# Covering an aromatic strand face ringed with charge: nanobody variants against a Lactobacillales domain

The site poses a mixed chemical problem. Its strands present large aromatic side chains, which favor greasy, well-fitted partners, but arginines, lysines and glutamates sit among them and need polar or oppositely charged company. A binder has to cover the rings without leaving the charges unanswered. A neighboring helix adds more lysine and acid at the edge.

The target is a conserved domain protein from Lactobacillales, and the sequence shown may be only one domain of it. The binder is a nanobody, numbered sequentially along the chain. All structures and binding effects described here are computed; nothing has been measured.

Target sequence: MWIEELPNGKYKFFERYKDPYTEKWRRVSVTLDSGSSRAKKEAQKLLDEKIENKLSNLKALIYFLQTSLTIGGDFIGKD

Starting nanobody: EVQLAESGGGLVEPGGSLRLSCAASGRIFDDIGMGWGRQAPGKQRELVATIGFFGRTSYVDSVKGRFTISRDNAKNTVYLQMNSLKPEDTAVYYCNAEYFDSGGQEIDSWGQGTQVTVSS

Predicted complex (target, then binder):
Amino acid sequence: MWIEELPNGKYKFFERYKDPYTEKWRRVSVTLDSGSSRAKKEAQKLLDEKIENKLSNLKALIYFLQTSLTIGGDFIGKD
Amino acid sequence: EVQLAESGGGLVEPGGSLRLSCAASGRIFDDIGMGWGRQAPGKQRELVATIGFFGRTSYVDSVKGRFTISRDNAKNTVYLQMNSLKPEDTAVYYCNAEYFDSGGQEIDSWGQGTQVTVSS
């Protein structure tokens, strides 16, 4: 997690994760009113939730595509 | 500005293990995203593992289950435990830090690197 102090006095918190389906490194962020130790813990919780939601949505999408006819062949980089 | 100092590289046989260390200095460690990357000969540098201040980790598939990233926040140090090493893991390994400097600029910083060579 790394942190940007914004000109408006708010704080933007970033986290990186690996997308296992595209093989790309991606990032998420949240903005809170404080940069305190309590705010850092809350930001990490929210960032983890965002990452888990994105990964869960990708799993559901891949399952849906795998159970349907493939359009355009290597749509996900495989036959 | 953050300064990164890697150590622990060397020559090892296939199936062997190494532990890399990275000491970070120059900032409070809880505002810095940490990771490890590597650059094999003739290839682009790739980020292979990341760790958040509170212990969230992410890995590329090629090292998952073999490499473990960890951090000691009291020592401002990040580790990469590399087990079951393969010739394909031969590379210069770089410590990585993501942060915002005092002027508000986003910095993607890399250390000088430590050579890891896996061969018979």

In the starting model, the binder's CDR3 covers one end of the strand face: Phe100 packs against the target's Trp2, Ile3, Glu4 and Phe14, while Glu106 pairs with the target's Arg27. CDR2 and the framework beside it cover the target's Arg16 and Trp25. Phe54 and Arg56, also in CDR2, reach toward the helix, where Arg56 forms salt bridges with the target's Asp48 and Glu52. Asp30 and Asp31 in CDR1 pair with the target's Lys40. This design is the first reference, and each variant below is compared with the reference of its moment.

## p.Gly33Arg + p.Ser58Thr

Gly33, in CDR1, makes only slight contact with the target's Met1, Trp2 and Arg16. Ser58, in CDR2, packs against the target's Tyr17 and Trp25. The first swap adds a long, positively charged side chain; the second adds a methyl group.

The variant is predicted to bind far more weakly, so the reference stays. The model no longer settles on a reliable arrangement, which leaves no new contacts to read. A large side chain where glycine had none may crowd the interface, but the two swaps cannot be separated here.

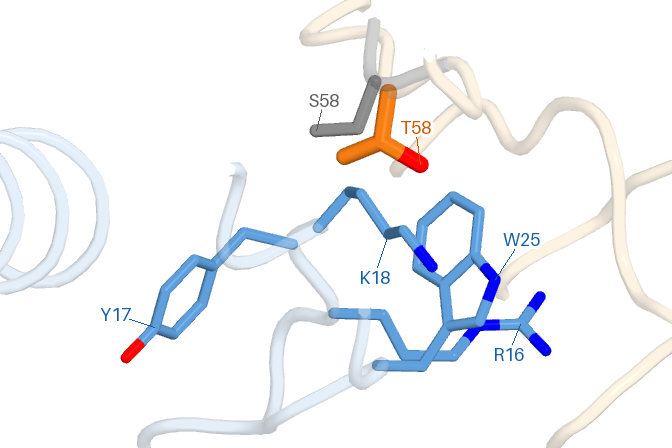
Close-up of p.Ser58Thr laid onto the earlier design's pose, with the old side chain gray, the new one orange and the target's Arg16, Tyr17, Lys18 and Trp25 blue. Only one of the repeated predictions is pictured each time, with dashes for its possible hydrogen bonds; the text counts only contacts that most of the models share.

## p.Gly33Leu + p.Phe100Tyr

Gly33 is swapped again, this time for a greasy side chain. In CDR3, Phe100 packs against the target's Trp2, Ile3, Glu4 and Phe14, and the swap to tyrosine keeps the ring but adds a hydroxyl.

This pair is expected to reduce affinity severely, and the reference is unchanged. Again the prediction gives no dependable pose. Bulk at position 33 is a possible cause, as is a polar group placed among greasy neighbors; the variant does not tell them apart.

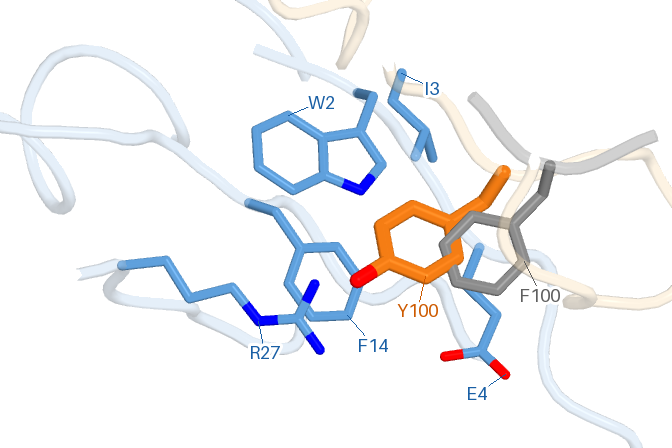
Close-up of p.Phe100Tyr laid onto the earlier design's pose, with the target's Trp2, Ile3, Glu4, Phe14 and Arg27.

## p.Glu98Ile

Glu98, in CDR3, packs against the target's Trp2 and Arg16. The swap exchanges a negative charge for a branched, greasy side chain.

The variant comes out ahead in the prediction and becomes the new reference. Ile98 keeps its packing on Trp2 but loses that on Arg16, and Asp31 elsewhere in the binder no longer pairs with the target's Lys40. The likely reason for the gain is that a nonpolar side chain suits the tryptophan better than a charged one does.

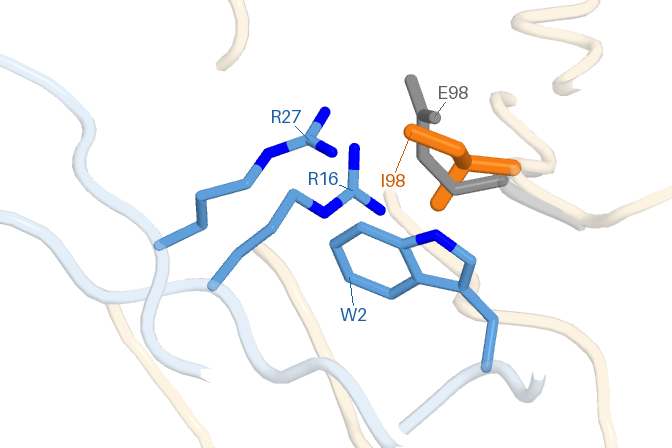
Close-up of p.Glu98Ile with the target's Trp2, Arg16 and Arg27.

## p.Tyr59Asp

With Ile98 in place, the next swap falls at Tyr59 in CDR2, which lies at the margin of the interface and only grazes the target's Lys18 and Trp25. Aspartate is smaller and brings a negative charge near that lysine.

The swap is predicted to be harmless, with no real change in rank, and it is not carried forward. Asp59 touches the same two residues just as lightly. A position with so little contact probably has little influence, whichever of these side chains it carries.

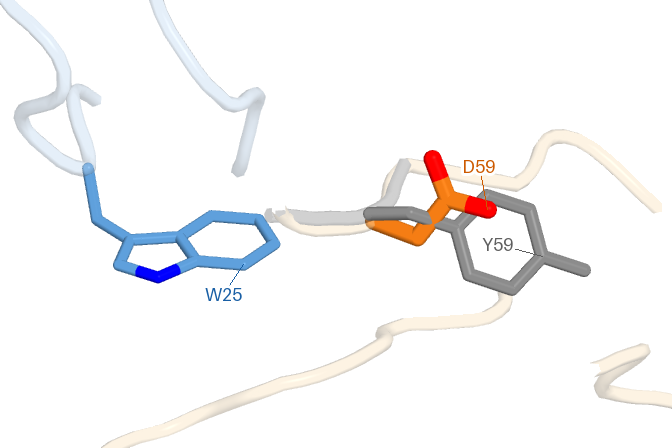
Close-up of p.Tyr59Asp with the target's Trp25.

## p.Asp31Glu

In the current reference, Asp31 of CDR1 packs against the target's Ile3. Glutamate keeps the negative charge and extends the side chain by one carbon.

The prediction puts the variant level with the reference, which stays as it was. Glu31 still packs on Ile3 and now also reaches the target's Lys40, forming a salt bridge. Meanwhile, the binder's Phe54 loses its packing on the target's Met1. The gained charge pairing and the lost greasy contact may roughly cancel.

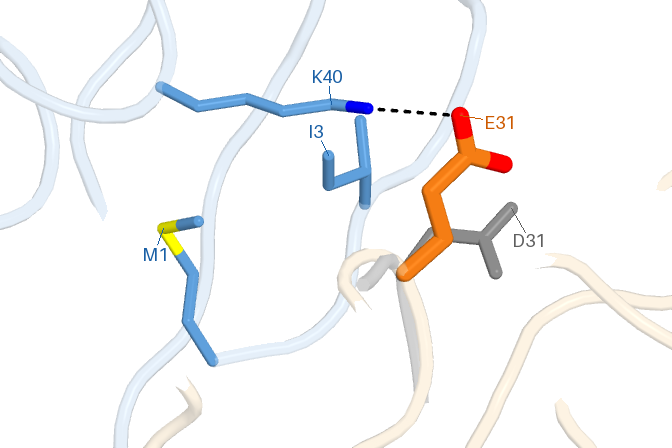
Close-up of p.Asp31Glu with the target's Met1, Ile3 and Lys40.

## p.Asn96Ile

Asn96, in CDR3, forms a hydrogen bond with the target's Arg16. Isoleucine is of similar size but cannot form that bond through its side chain.

The variant is inferior by the score, and by a wide margin, so it is dropped. Ile96 finds no stable partner on the target. The backbone hydrogen bond from Met34 to Arg16 disappears too, as does the packing of Thr50 on the same arginine, while a regained salt bridge between Asp31 and the target's Lys40 does not make up for it. The probable cause is that a greasy side chain leaves the polar, charged arginine poorly satisfied.

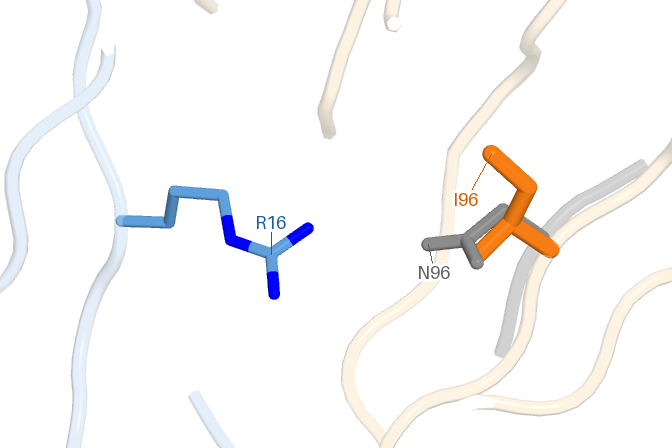
Close-up of p.Asn96Ile with the target's Arg16.

## p.Asp31Gly + p.Thr50Tyr

Asp31 packs against the target's Ile3, and glycine removes its side chain altogether. Thr50, in CDR2, packs against the target's Arg16 and Trp25; tyrosine puts a large aromatic ring with a hydroxyl in its place.

Together the swaps are expected to enhance affinity, and the variant becomes the reference. Gly31 keeps only faint contact with the target. Tyr50 retains the packing on Arg16 and Trp25, adds Glu15, and forms hydrogen bonds with Glu15 and with the backbone of Met1. Ile98 regains its packing on Arg16, and Asp108 now forms a salt bridge with that arginine, although Met34 loses its backbone hydrogen bond there. Tyrosine's mix of ring and hydroxyl plausibly suits this mixed surface, but this variant alone cannot show how much each swap contributes.

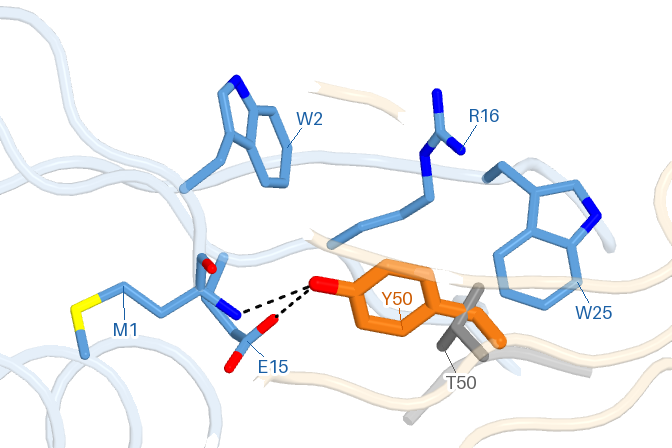
Close-up of p.Thr50Tyr with the target's Met1, Trp2, Glu15, Arg16 and Trp25.

## p.Gly33Ser + p.Gly52Phe

The reference now carries Gly31, Tyr50 and Ile98. Two glycines are swapped in this variant: Gly33 in CDR1, which lightly touches the target's Met1 and Trp2, and Gly52 in CDR2, which lightly touches Met1 and Glu15. One gains a small polar side chain, the other a large aromatic one.

The combination is predicted to be strongly harmful, and the reference remains. No trustworthy binding arrangement emerges. Added bulk at sites occupied by glycine is a reasonable suspect, though the blame cannot be assigned to either position.

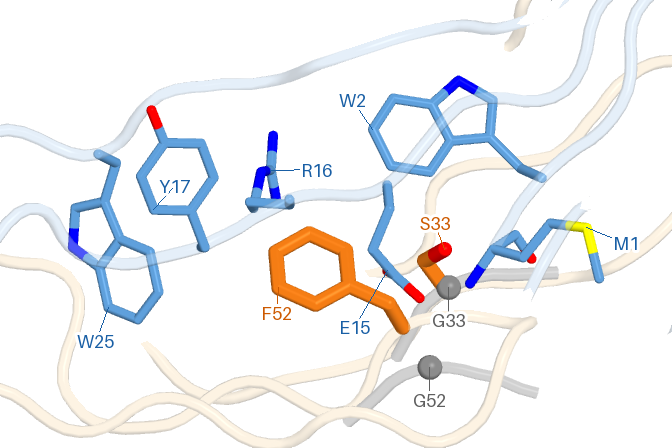
Close-up of p.Gly33Ser and p.Gly52Phe laid onto the earlier design's pose, with the target's Met1, Trp2, Glu15, Arg16, Tyr17 and Trp25.

## p.Tyr50Thr

This swap returns position 50 to threonine while leaving Gly31 in place. Tyr50 packs against the target's Glu15, Arg16 and Trp25 and hydrogen-bonds to Glu15 and the Met1 backbone.

The variant is predicted to bind more weakly, and Tyr50 is retained. Thr50 still packs on Arg16 and Trp25, but both hydrogen bonds and the contact with Glu15 are gone. So are the packing of Ile98 on Arg16 and the salt bridge from Asp108, while the backbone bond from Met34 returns. With position 50 now isolated, the tyrosine itself appears to help, probably through its larger ring and the polar contacts that come with it.

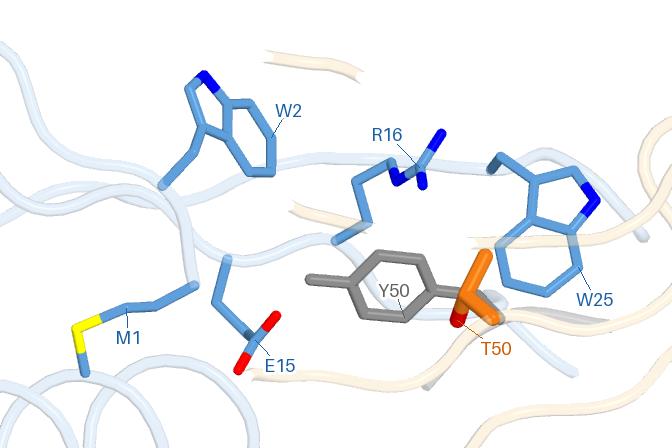
Close-up of p.Tyr50Thr with the target's Met1, Trp2, Glu15, Arg16 and Trp25.

## p.Tyr50Leu

The same tyrosine, with the same packing and hydrogen bonds, is replaced by leucine, which is greasy but has neither ring nor hydroxyl.

The variant falls far behind in the prediction and is not kept. The model offers no confident placement of the binder, so there are no contacts to compare. Leucine cannot supply the side-chain hydrogen bonds, which may matter beside Glu15. That does not explain why it fares worse than threonine.

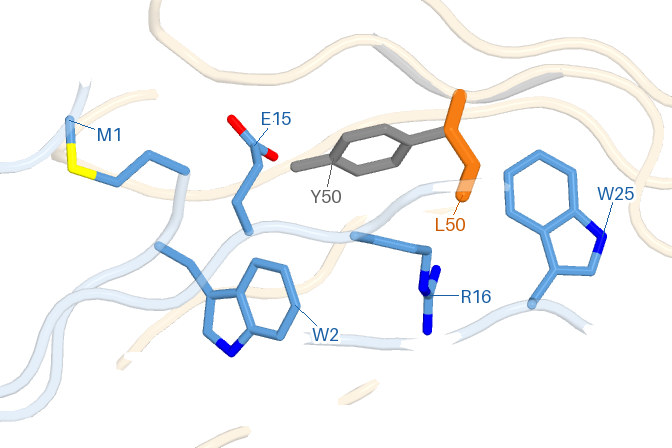
Close-up of p.Tyr50Leu laid onto the earlier design's pose, with the target's Met1, Trp2, Glu15, Arg16 and Trp25.

## p.Ile32Tyr + p.Tyr50Thr

Ile32, in CDR1, makes slight contact with the target's Met1 and Trp2, and here it becomes a larger aromatic residue. At the same time, Tyr50 gives up its packing and hydrogen-bonding side chain for threonine.

The pair is inferior by the score, so the reference stands. Tyr32 touches Met1 and Trp2 no more firmly than isoleucine did. The other changes match those of p.Tyr50Thr alone: Tyr50's hydrogen bonds, Ile98's packing on Arg16 and Asp108's salt bridge are lost, and Met34's backbone bond returns. An aromatic side chain at position 32 evidently does not make up for the missing one at position 50.

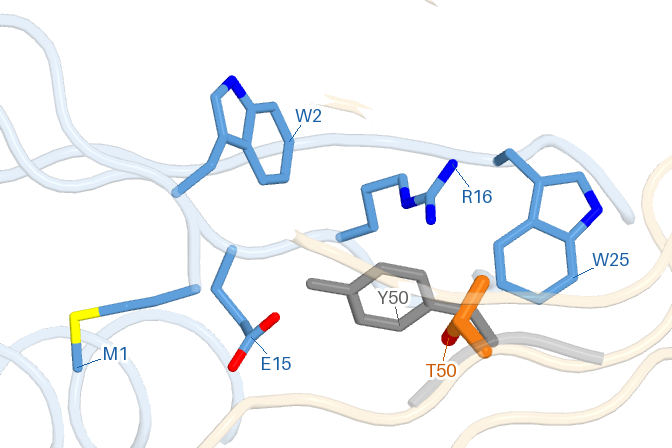
Close-up of p.Tyr50Thr, from the variant that also carries p.Ile32Tyr, with the target's Met1, Trp2, Glu15, Arg16 and Trp25.

## p.Tyr50Gln

Glutamine at position 50 can still form hydrogen bonds, but it lacks the aromatic ring that packs against the target's Glu15, Arg16 and Trp25.

This swap is expected to reduce affinity greatly, and Tyr50 stays. The predicted complex is too uncertain to yield contacts. Set beside leucine, the result suggests that neither polarity nor greasiness alone replaces tyrosine, which offers both.

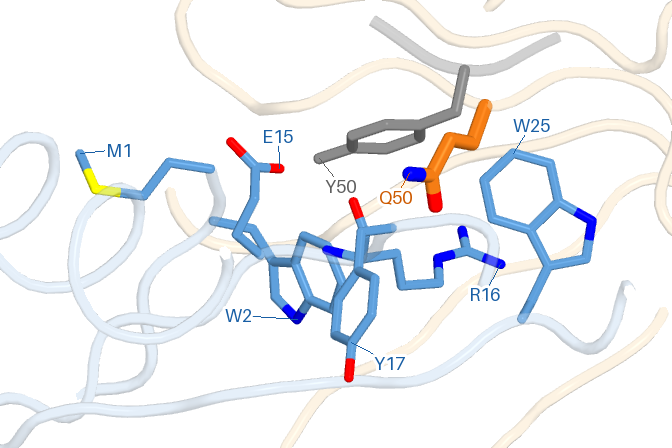
Close-up of p.Tyr50Gln with the target's Met1, Trp2, Glu15, Arg16, Tyr17 and Trp25.

## p.Gly52Thr

Gly52 has only light contact with the target's Met1 and Glu15. Threonine adds a small branched side chain with a hydroxyl.

The swap is predicted to be harmful, and the glycine is kept. Thr52 does pack on Glu15, but its neighbors pay for it: Phe54 loses Met1, and Arg56 loses its packing on Glu15 and Ile51. The new side chain probably takes up room that these larger residues use.

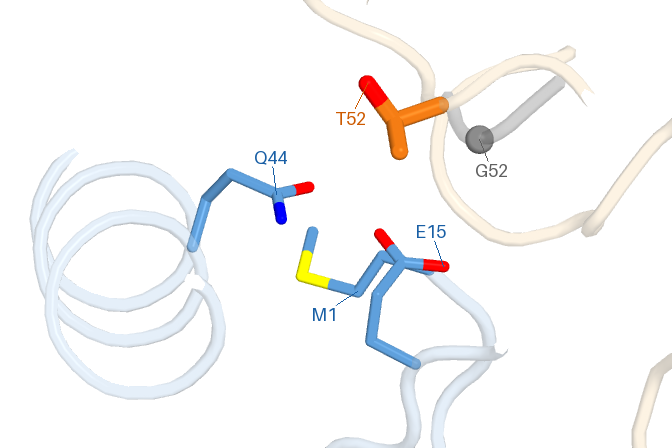
Close-up of p.Gly52Thr with the target's Met1, Glu15 and Gln44.

## p.Gly52Ser + p.Tyr59Trp

Gly52 receives a still smaller polar side chain. Tyr59, which grazes the target's Lys18 and Trp25, is exchanged for the bulkier tryptophan.

The variant comes out behind in the prediction, leaving the reference in place. Ser52 adds only a faint touch on the target's Gln44, and Trp59 grazes the same residues as before. The contacts do not explain the loss, nor does the variant show which swap is responsible.

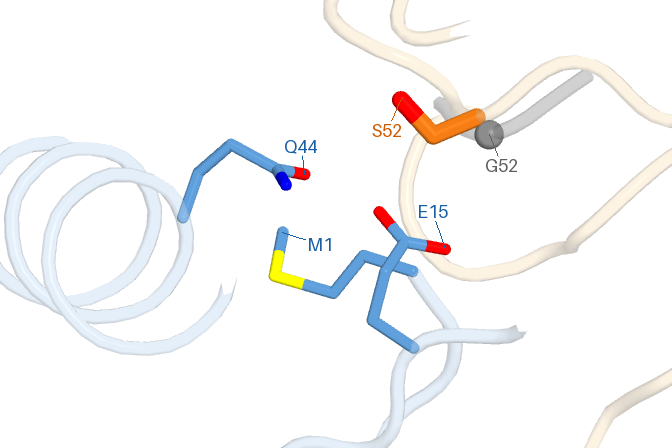
Close-up of p.Gly52Ser with the target's Met1, Glu15 and Gln44.

## p.Ser58Ala

Ser58 packs against the target's Tyr17 and Trp25. Alanine is about as small but lacks the hydroxyl.

The change is predicted to be neutral, and serine remains in the reference. Ala58 keeps its packing on Trp25 and loses that on Tyr17. The hydroxyl makes no listed hydrogen bond to the target, which fits its small effect.

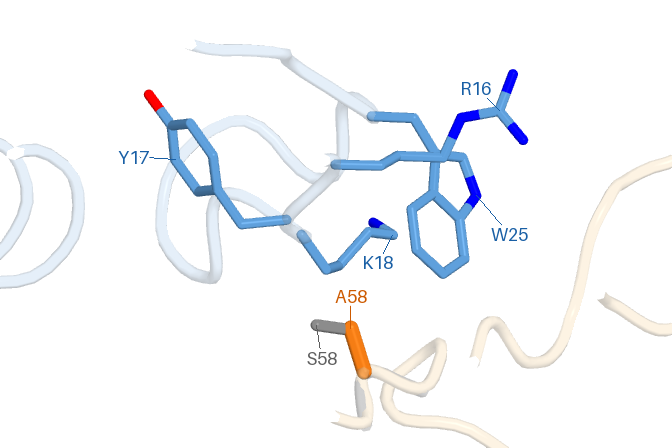
Close-up of p.Ser58Ala with the target's Arg16, Tyr17, Lys18 and Trp25.

## p.Ile32Thr

Ile32 lightly touches the target's Met1 and Trp2. Threonine has a similar branched shape but is more polar.

By the prediction, the two are equivalent, and the isoleucine stays. Thr32 makes the same faint contacts, in keeping with a position that contributes little directly.

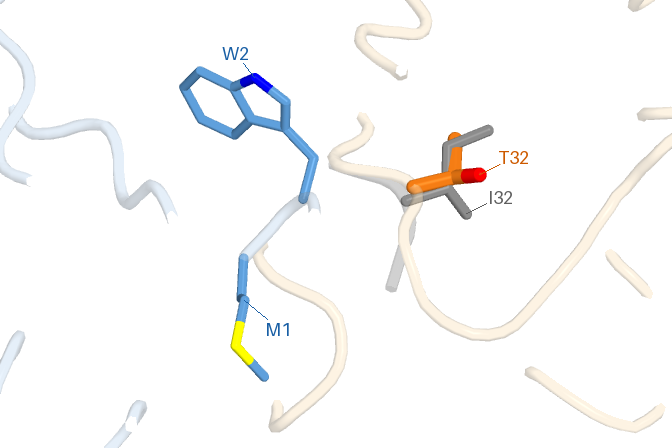
Close-up of p.Ile32Thr with the target's Met1 and Trp2.

## p.Gly52Pro + p.Phe100Leu

Gly52, with its light contacts to the target's Met1 and Glu15, becomes the rigid proline. Phe100, packed on the target's Trp2, Ile3, Glu4 and Phe14, becomes leucine, which is greasy but not aromatic.

The variant is predicted to bind far more weakly, and the reference is retained. Leu100 keeps Ile3 and Glu4 but loses both aromatic partners, Trp2 and Phe14. In CDR2, Phe54 loses Met1, and Arg56 loses its packing on Glu15 and its salt bridge with Asp48. The missing ring is a likely contributor, but the proline may also be one.

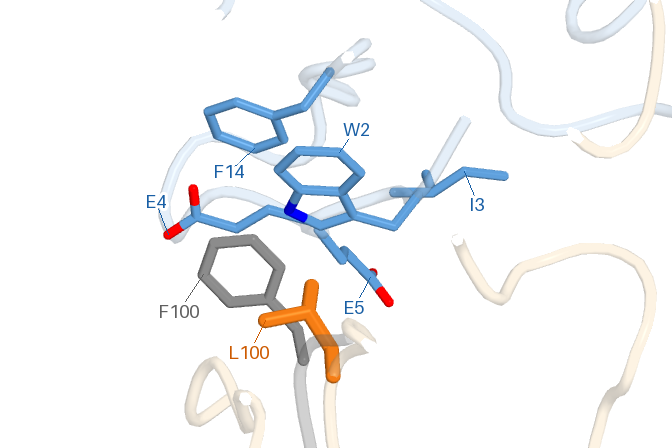
Close-up of p.Phe100Leu with the target's Trp2, Ile3, Glu4, Glu5 and Phe14.

## The best design

The overall best is the reference established by p.Asp31Gly + p.Thr50Tyr, which also carries p.Glu98Ile. It is predicted to be far superior to the starting nanobody, with a confidently modelled interface.

Best design: EVQLAESGGGLVEPGGSLRLSCAASGRIFDGIGMGWGRQAPGKQRELVAYIGFFGRTSYVDSVKGRFTISRDNAKNTVYLQMNSLKPEDTAVYYCNAIYFDSGGQEIDSWGQGTQVTVSS

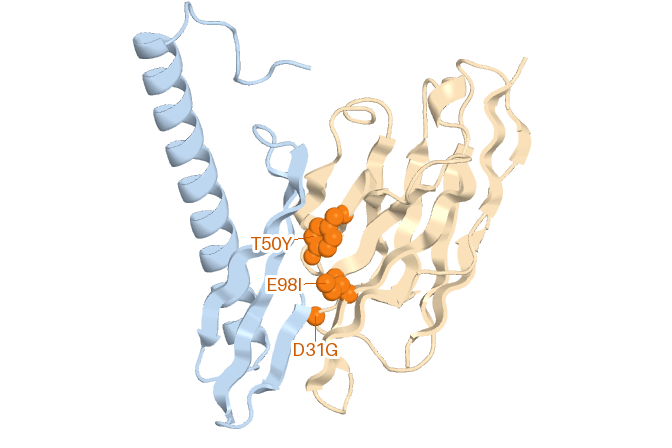
The whole final complex, with the target pale blue, the binder pale orange and the side chains that differ from the start shown as orange spheres.

## What this target wants from a binder

The predictions favor a greasy CDR3 against the target's Trp2 and Phe14. Isoleucine at position 98 outranks glutamate there, and phenylalanine at 100 looks worth keeping, although both of its replacements were tried alongside other swaps. Arg16 asks for something different: a polar residue at 96, where asparagine is strongly preferred to isoleucine, with the acidic Asp108 close by.

Position 50 wants tyrosine, whose ring and hydroxyl together serve Glu15, Arg16, Trp25 and the Met1 backbone. Threonine is weaker there, and leucine and glutamine are much worse. At the helix, the model supports Phe54 over Met1, Lys40, Lys41 and Gln44, Arg56 paired with Asp48, and Asp30 paired with Lys40. None of these three was itself varied.

Glycine is the safer choice at 52: threonine alone is harmful, and every other replacement sits in a losing combination. The same caution applies at 33, though no swap there was tested alone. Position 58 tolerates serine or alanine. Threonine at 32 and aspartate at 59 change little, so these margins offer less to gain. At position 31, glutamate brings no benefit over aspartate, and the separate effect of glycine remains unresolved.